# Nanobody design against a nuclear transport factor 2 family protein

The target was a nuclear transport factor 2 family protein from Actinomycetes.

Target sequence: MTTTSATPTLVELSRKVAELSDRVRELTDRSEISTLVDAYFLSMDRRRFDSETVASLFTPDVTFDFPVGGSDLSDYAEAFGEVFGWYKFTHHVSGNHIVRLDGDRATLRWNAIMVHVHSDATVTARGLEPGARFDTGGVFEAEAVRTADGWRFRRLVLTDEVGWTNGTPPPAGPAL

Starting nanobody, numbered sequentially: EVQLVESGGGLVQAGGSLRLSCVASGIIISRSIIAWYRQPPGNERDWVATIFLGAPDSADSVKGRFTVSRDNAKNTLYLQMNSLEPEDTATYYCWDFKHRIWGQGTLVTVSS

Backbone model:
């Protein structure tokens, strides 16, 4: 005597494989999108604003809504190269990623803690102690899309939600 | 098109006060880094004050006397200048970091 509960049919197994494949795809997409966030933050700390790095992070039509840098890719390298030139080094840390996945599109938000150690020129000009910092915190919102080469940002926003600063900011502008 | 227009300059006696305005169009001040600079007669432009991600900061020469602020509803940056000294005589400019745009300036003359 046999029961159907002890021996799954080929149809039942095929259905479970399809379900597991869909779940794996969703988990993989969420992981890749979270990695995209951290790759973006790492690119800023490494000062990587070249076309190859840009293409690995953004769609060609990406837009930025930030207080610094450009609004799109047309002046991305120049604008962010200048901004990060204010500092000896930076650490951008992301956390609390929330991803809303919808097929080949995603919306997401994360908290950011952004540490900026002033350049020696700023330390001297402002009479600061060596190692002086300007730290900021805030919330990013973004849209990402799946492309043939992986997930890419299409829109990034630094929101006004829960923003803070600590320390002496750089004198933003033509310093000379 | 991004445009910055300064106003509020004029002649003031030493020890007096003025408030400068910088009205922006084509940008949103609450999402911008906009600074005040000044150019004394015969000299280069000097940084005065900035609001950077909500953090005001100013040059040591004006600290305690000048205060930068903004009104997001009017899309306007302000510079409140108190205890003015003849050395504060200059043309005052606002500058938007993102777009690299200067205003046309407003002249402040402080008489002794």
């Amino acid at each position: 005597m046999t029961t159907t509960s002890a021996t799954p049919t080929l149809v039942e197994l095929s259905r479970k494989v399809a379900e597991l494949s869909d779940r794996v795809r969703e988990l993989t997409d969420r992981s890749e999108i979270s990695t995209l966030v951290d790759a973006y933050f790492l690119s800023m700390d490494r000062r990587r604003f070249d076309s190859e790095t840009v293409a690995s992070l953004f769609t060609p039509d990406v837009t930025f809504d930030f207080p610094v840098g450009g609004s799109d890719l047309s002046d991305y390298a120049e604008a962010f190269g200048e901004v990060f030139g204010w500092y000896k080094f930076t650490h951008h840390v992301s956390g609390n990623h929330i991803v809303r996945l919808d097929g080949d599109r995603a919306t997401l938000r994360w908290n950011a803690i952004m540490v900026h150690v002033h350049s020696d020129a700023t330390v001297t000009a402002r009479g600061l102690e060596p190692g002086a910092r300007f730290d900021t915190g805030g919330v990013f919102e973004a849209e990402a899309v799946r492309t043939a080469d992986g997930w890419r940002f299409r829109r990034l926003v630094l929101t006004d939600e829960v923003g803070w600063t600590n320390g002496t900011p750089p004198p933003a502008g033509p310093a000379l | 098109e991004v445009q910055l227009v300064e106003s509020g300059g004029g002649l003031v006696q030493a020890g007096g006060s003025l408030r400068l305005s910088c009205v922006a169009s084509g940008i949103i001040i609450s999402r911008s880094i906009i600074a005040w600079y000044r150019q004394p007669p015969g000299n280069e432009r000097d940084w005065v004050a900035t609001i950077f991600l909500g953090a005001p900061d100013s040059a040591d020469s004006v600290k305690g006397r000048f205060t930068v602020s903004r009104d997001n509803a009017k899309n306007t940056l302000y510079l409140q200048m108190n205890s003015l000294e003849p050395e504060d005589t200059a043309t005052y400019y606002c500058w938007d970091f993102k777009h690299r745009i200067w205003g046309q300036g407003t002249l402040v003359t402080v008489s002794s």

All structures and outcomes came from computational predictions of the interface, not from measurements.

## Candidate 1: p.Phe52Ile + p.Asp57Lys

In the binder's CDR2 loop, Phe52 lay against target Phe134, Pro169 and Pro170, and Asp57 also touched that Pro169. Compared with the parent sequence (the best design so far), predicted binding was judged worse.

Ile52 kept target Phe134 but left the prolines, and both new residues met target Thr165. Losing the ring or reversing the charge may have been responsible.

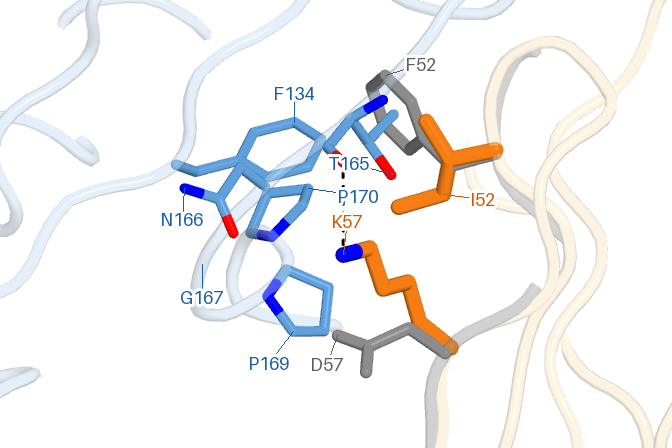
Overlay of p.Phe52Ile + p.Asp57Lys near target Phe134 and Thr165, with old side chains gray, new ones orange and target residues blue. Dashes in these pictures mark polar contacts in a single prediction; the description keeps to bonds found in a majority of the models.

## Candidate 2: p.Phe52Asn + p.Lys98Asn

The binder's Phe52 changed alongside CDR3 Lys98, which hydrogen-bonded to target Ser71 and the Phe66 backbone. Given these changes, the model expected greatly diminished binding.

No reliable bound arrangement emerged. Short, polar asparagine probably replaced neither the ring's surface nor lysine's reach.

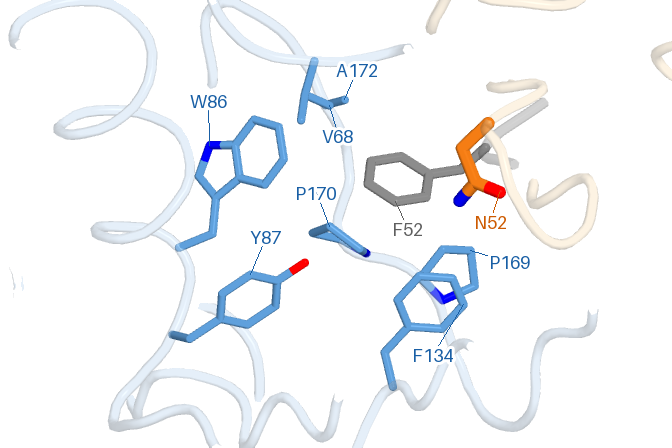
p.Phe52Asn overlaid on the parent pose, near target Phe134 and Pro170.

## Candidate 3: p.Asp57Glu + p.Ser58Lys

In CDR2, Asp57 touched target Pro169, while Ser58 had no consistent partner. For this pair, predicted binding held about steady, and the parent sequence stayed.

Glu57 kept that contact and formed a salt bridge with target Arg126; Lys58 remained unengaged. Binder Lys98 lost its bond to target Ser71, possibly offsetting the gain.

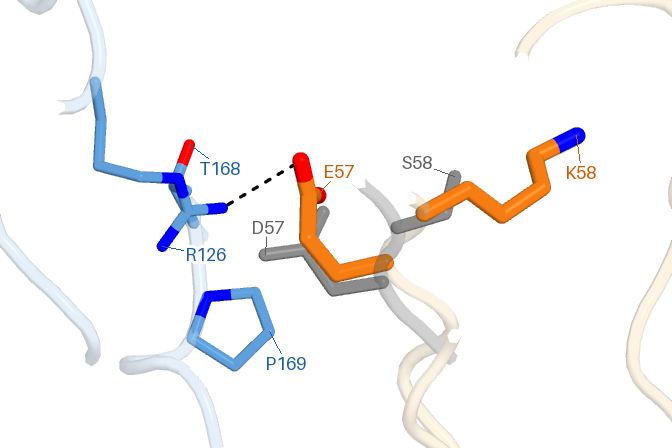
p.Asp57Glu + p.Ser58Lys with target Arg126 and Pro169.

## Candidate 4: p.Phe97Tyr + p.Lys98Thr

In CDR3, Phe97 rested on target Val68 and Trp86, and Lys98 bonded to target Phe66 and Ser71. Against the parent sequence, modelled binding was judged worse.

Tyr97 and Thr98 instead hydrogen-bonded to the target backbone at Pro170 and Pro67, respectively, while binder Trp95 and Trp102 left target Pro174. The new bonds apparently did not repay the lost contacts.

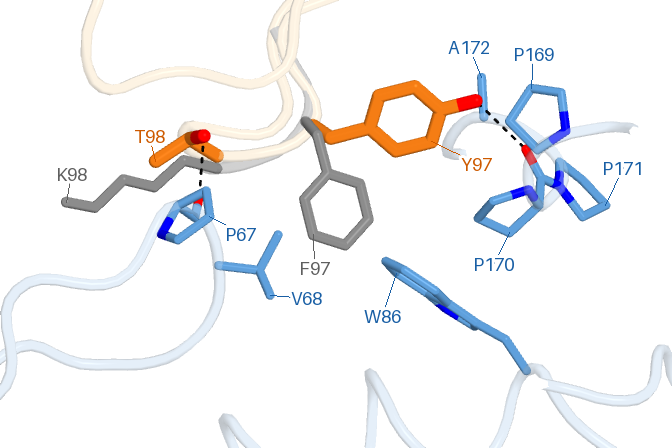
Overlay of p.Phe97Tyr + p.Lys98Thr near target Pro67, Trp86 and Pro170.

## Candidate 5: p.Ser30Tyr + p.Leu53Thr + p.Trp95Leu + p.Arg100Ala

Binder Ser30 grazed target Asp160, and Leu53 grazed target Pro67 and Thr136. In CDR3, Trp95 covered target Gly173 and Pro174, and Arg100 paired with target Glu82. The model expected sharply diminished binding.

The nanobody could not be placed reliably, plausibly because a broad ring and a salt bridge were removed together.

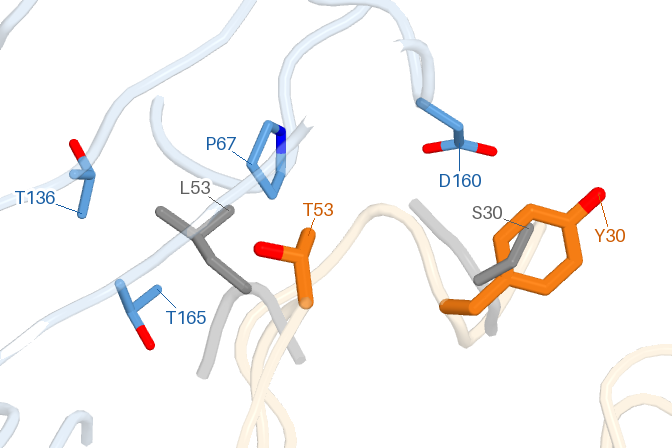
p.Leu53Thr + p.Ser30Tyr overlaid on the parent pose, near target Pro67 and Asp160.

## Candidate 6: p.Arg31Asn + p.Ser32Trp + p.Phe52Leu + p.Arg100His

Binder Arg31 and Arg100 formed salt bridges with target Asp65 and Glu82, respectively. Ser32 brushed target Pro67, and Phe52 covered the target's Phe134 patch. For this combination, predicted binding was far lower.

No dependable complex resulted. Giving up positive charges opposite target acids was one likely cost.

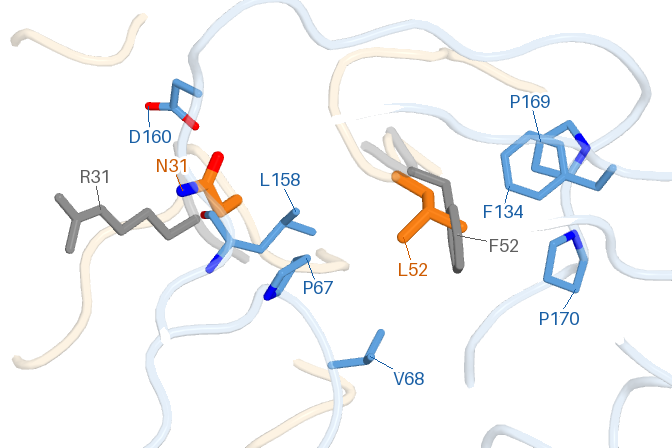
p.Phe52Leu + p.Arg31Asn overlaid on the parent pose, near target Pro67 and Phe134.

## Candidate 7: p.Ile34Leu + p.Phe97Lys

CDR1 Ile34 had no lasting target contact, while Phe97 lay on target Val68 and Trp86. Set against the parent sequence, predicted binding was judged better, and both changes were carried forward.

Lys97 kept that packing and added a salt bridge to target Glu82, suggesting that a hydrocarbon stem with a charged tip suited the site. Leu34 found no partner. Binder Lys98 traded its hydrogen bonds for a salt bridge with target Asp65.

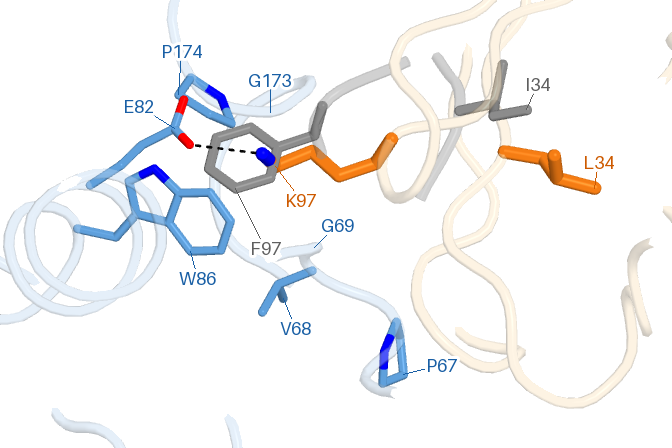
p.Phe97Lys + p.Ile34Leu with target Val68, Glu82 and Trp86.

## Candidate 8: p.Ile28Phe + p.Ile33Thr + p.Asp57Arg + p.Lys98Arg

Binder Ile28 was unengaged, and Ile33 touched target Pro67 and Val68. Binder Asp57 and Lys98 now paired with target Arg126 and Asp65, respectively. Given these changes, expected binding was greatly diminished.

The binding geometry was uncertain. Arg57 may have repelled target Arg126, although its effect was not isolated.

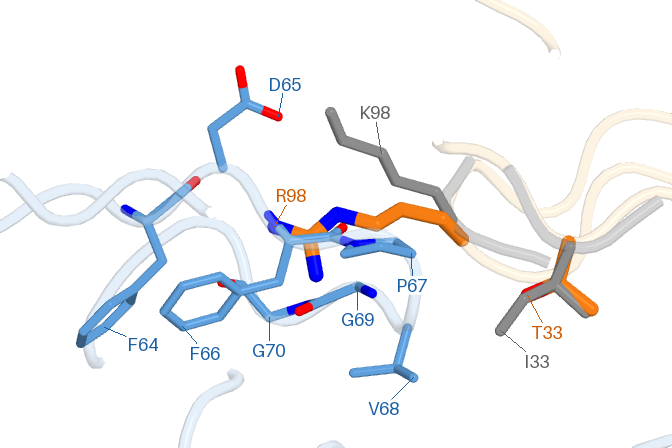
p.Lys98Arg + p.Ile33Thr overlaid on the parent pose, near target Asp65 and Val68.

## Candidate 9: p.Pro56Thr + p.Lys97His

CDR2 Pro56 skimmed target Pro169, and Lys97 engaged target Val68, Trp86 and Glu82. For this pair, predicted binding was higher, making it the parent sequence.

Thr56 remained peripheral. His97 lost the salt bridge and lay against target Trp86 and Ala172, so that bridge appeared dispensable. Binder Arg31 gained bonds to the target backbone at Asp65 and Leu158 and a salt bridge with target Asp160, which may have contributed.

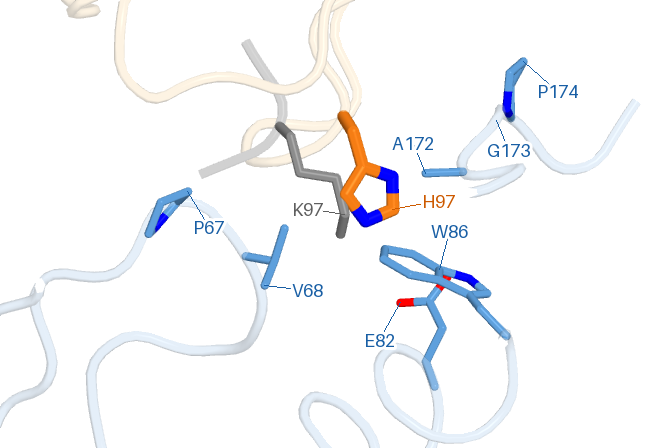
p.Lys97His with target Glu82, Trp86 and Ala172.

## Candidate 10: p.Ile33Leu + p.Phe52Asp

CDR1 Ile33 touched target Val68, Trp86 and Ala172, while Phe52 spanned target Pro67, Val68, Phe134 and Pro170. Relative to the parent sequence, computed binding was judged far worse.

Leu33 added target Pro170, whereas Asp52 lost target Pro67 and Val68. Placing a carboxylate against nonpolar surface was the likelier problem, since it sheds water without gaining a charged partner.

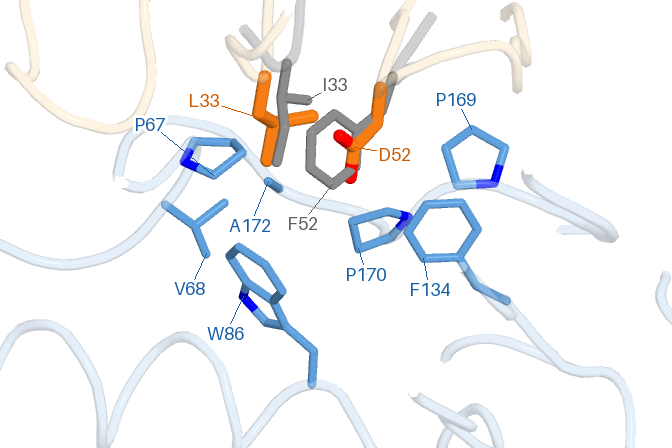
p.Phe52Asp + p.Ile33Leu with target Val68, Phe134 and Pro170.

## Candidate 11: p.Ser30Arg + p.Ile33Leu + p.Leu53Tyr + p.Arg100Lys

Binder Ser30 grazed target Asp160, Ile33 occupied the target's Trp86 patch, Leu53 touched target Thr165, and Arg100 paired with target Glu82. The model expected improved binding, and this became the parent sequence.

Arg30 formed a salt bridge with target Asp160, Leu33 added target Pro170, Tyr53 added target Pro67, and Lys100 preserved the existing bridge. CDR3 also gained hydrogen bonds to target Gly69, Glu82 and Ala172. Charge pairing and fuller packing probably both helped. Leu33's presence here further implicated Asp52 in the previous candidate.

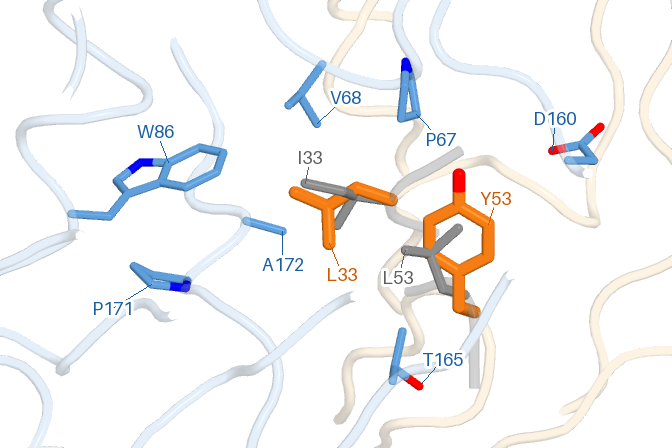
p.Ile33Leu + p.Leu53Tyr with target Pro67, Trp86 and Thr165.

## Candidate 12: p.Phe52Leu + p.Ala55Ile

Binder Phe52 reached from target Pro67 and Val68 to Phe134 and Pro170, while Ala55 touched target Phe134 and Pro169. For these changes, predicted binding was lower.

Ile55 added target Thr165 and Asn166, but Leu52 lost target Pro67 and Val68. Hydrophobicity without the ring's breadth seemed insufficient.

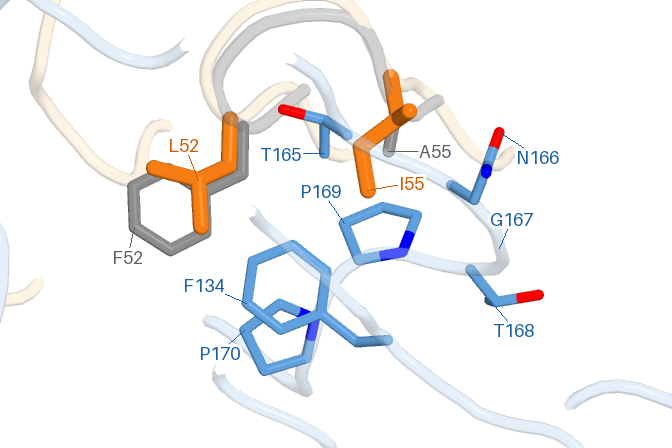
p.Ala55Ile + p.Phe52Leu with target Phe134, Thr165 and Pro170.

## Candidate 13: p.Leu33Trp + p.Asp57Phe

Binder Leu33 sat among target Val68, Trp86, Pro170 and Ala172, and Asp57 paired with target Arg126. Beside the parent sequence, modelled binding was judged much worse.

The nanobody shifted. Trp33 lost target Ala172, and Phe57 met target Phe134, Thr165 and Pro169 with no salt bridge. Crowding by tryptophan, the missing charge, or both could explain this.

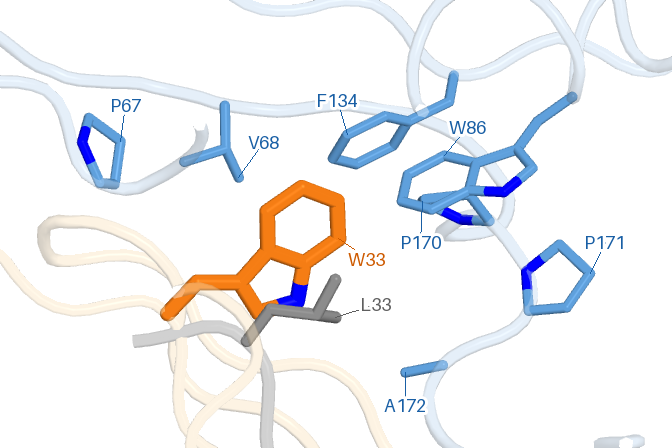
p.Leu33Trp with target Val68, Trp86 and Pro170.

## Candidate 14: p.Arg31Tyr + p.Phe52Pro + p.Tyr53Glu + p.Thr56Ile

Binder Arg31 bonded to target Asp65 and Leu158, Phe52 and Tyr53 shared target Pro67, and Thr56 brushed target Pro169. Given this set, the model expected severely diminished binding.

No trustworthy placement was found, perhaps because charge pairing and aromatic packing disappeared together.

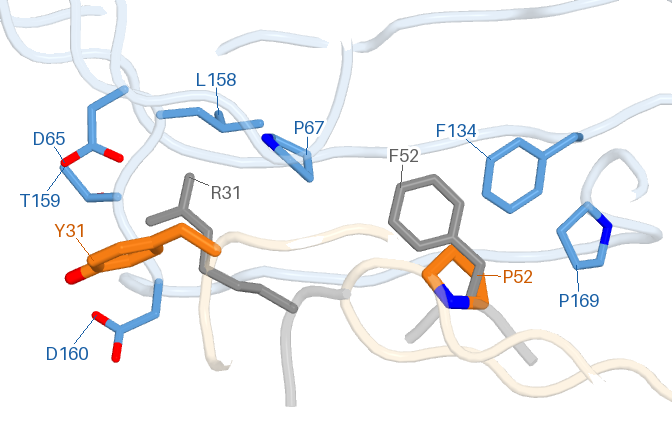
p.Phe52Pro + p.Arg31Tyr with target Asp65, Pro67 and Phe134.

## Candidate 15: p.Ala35Leu + p.Tyr53Met

CDR1 Ala35 lightly touched target Ala172, and Tyr53 rested on target Pro67 and Thr165. Predicted binding was roughly steady, so the parent sequence remained.

Leu35 made only glancing contacts. Met53 lost target Pro67 but kept target Thr165, bonding to it through its own backbone. Gains and losses apparently balanced.

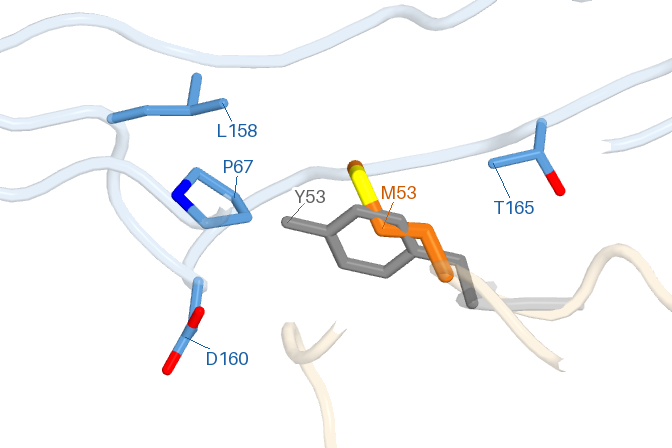
p.Tyr53Met with target Pro67 and Thr165.

## Candidate 16: p.Ala35Leu + p.Tyr53Leu + p.Ala55Leu + p.Trp95Tyr

Binder Ala35 and Tyr53 changed again, with Ala55, which touched target Phe134 and Pro169, and Trp95, which engaged target Ala172 and Pro174. Predicted binding was judged about equivalent to that of the parent sequence, which was kept.

Leu35 stayed marginal, Leu53 held target Thr165, and Tyr95 retained only target Pro174. Leu55 extended along target Thr165 to Gly167, possibly compensating.

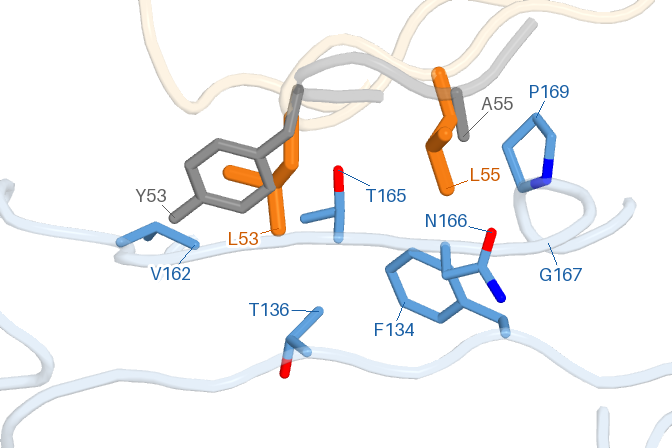
p.Ala55Leu + p.Tyr53Leu with target Phe134, Thr165 and Pro169.

## The resulting design

Candidate 11 was the overall best, with predicted binding far better than the starting nanobody's and a confidently modelled interface. It carried p.Ser30Arg + p.Ile33Leu + p.Ile34Leu + p.Leu53Tyr + p.Pro56Thr + p.Phe97His + p.Arg100Lys.

Final sequence: EVQLVESGGGLVQAGGSLRLSCVASGIIIRRSLLAWYRQPPGNERDWVATIFYGATDSADSVKGRFTVSRDNAKNTLYLQMNSLEPEDTATYYCWDHKHKIWGQGTLVTVSS

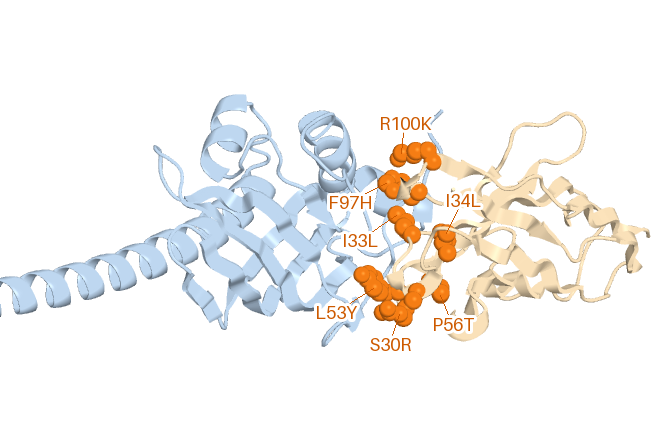
The final complex, with the target pale blue, the binder pale orange and side chains differing from the start as orange spheres.

## What the predictions favored

Because changes always came in groups, these preferences remained inferences. The predictions favored a nonpolar core: binder Phe52 across target Pro67, Val68, Phe134 and Pro170, Leu33 beside target Trp86, and an aromatic residue at 95 on target Pro174. Binder His97 combined packing on target Trp86 with a hydrogen bond to target Glu82, while positions 53 and 55 tolerated several largely nonpolar side chains.

Around that core, they favored complementary charges: binder Arg30 opposite target Asp160, Arg31 opposite target Asp65, lysine or arginine at 100 opposite target Glu82, and an acid at 57 opposite target Arg126. Binder Lys98 reached the target backbone at Phe66 and Gly69.

They argued against replacing binder Phe52, Arg31 or Lys98, putting a basic or aromatic residue at 57, removing the positive charge at 100, or enlarging position 33 to tryptophan.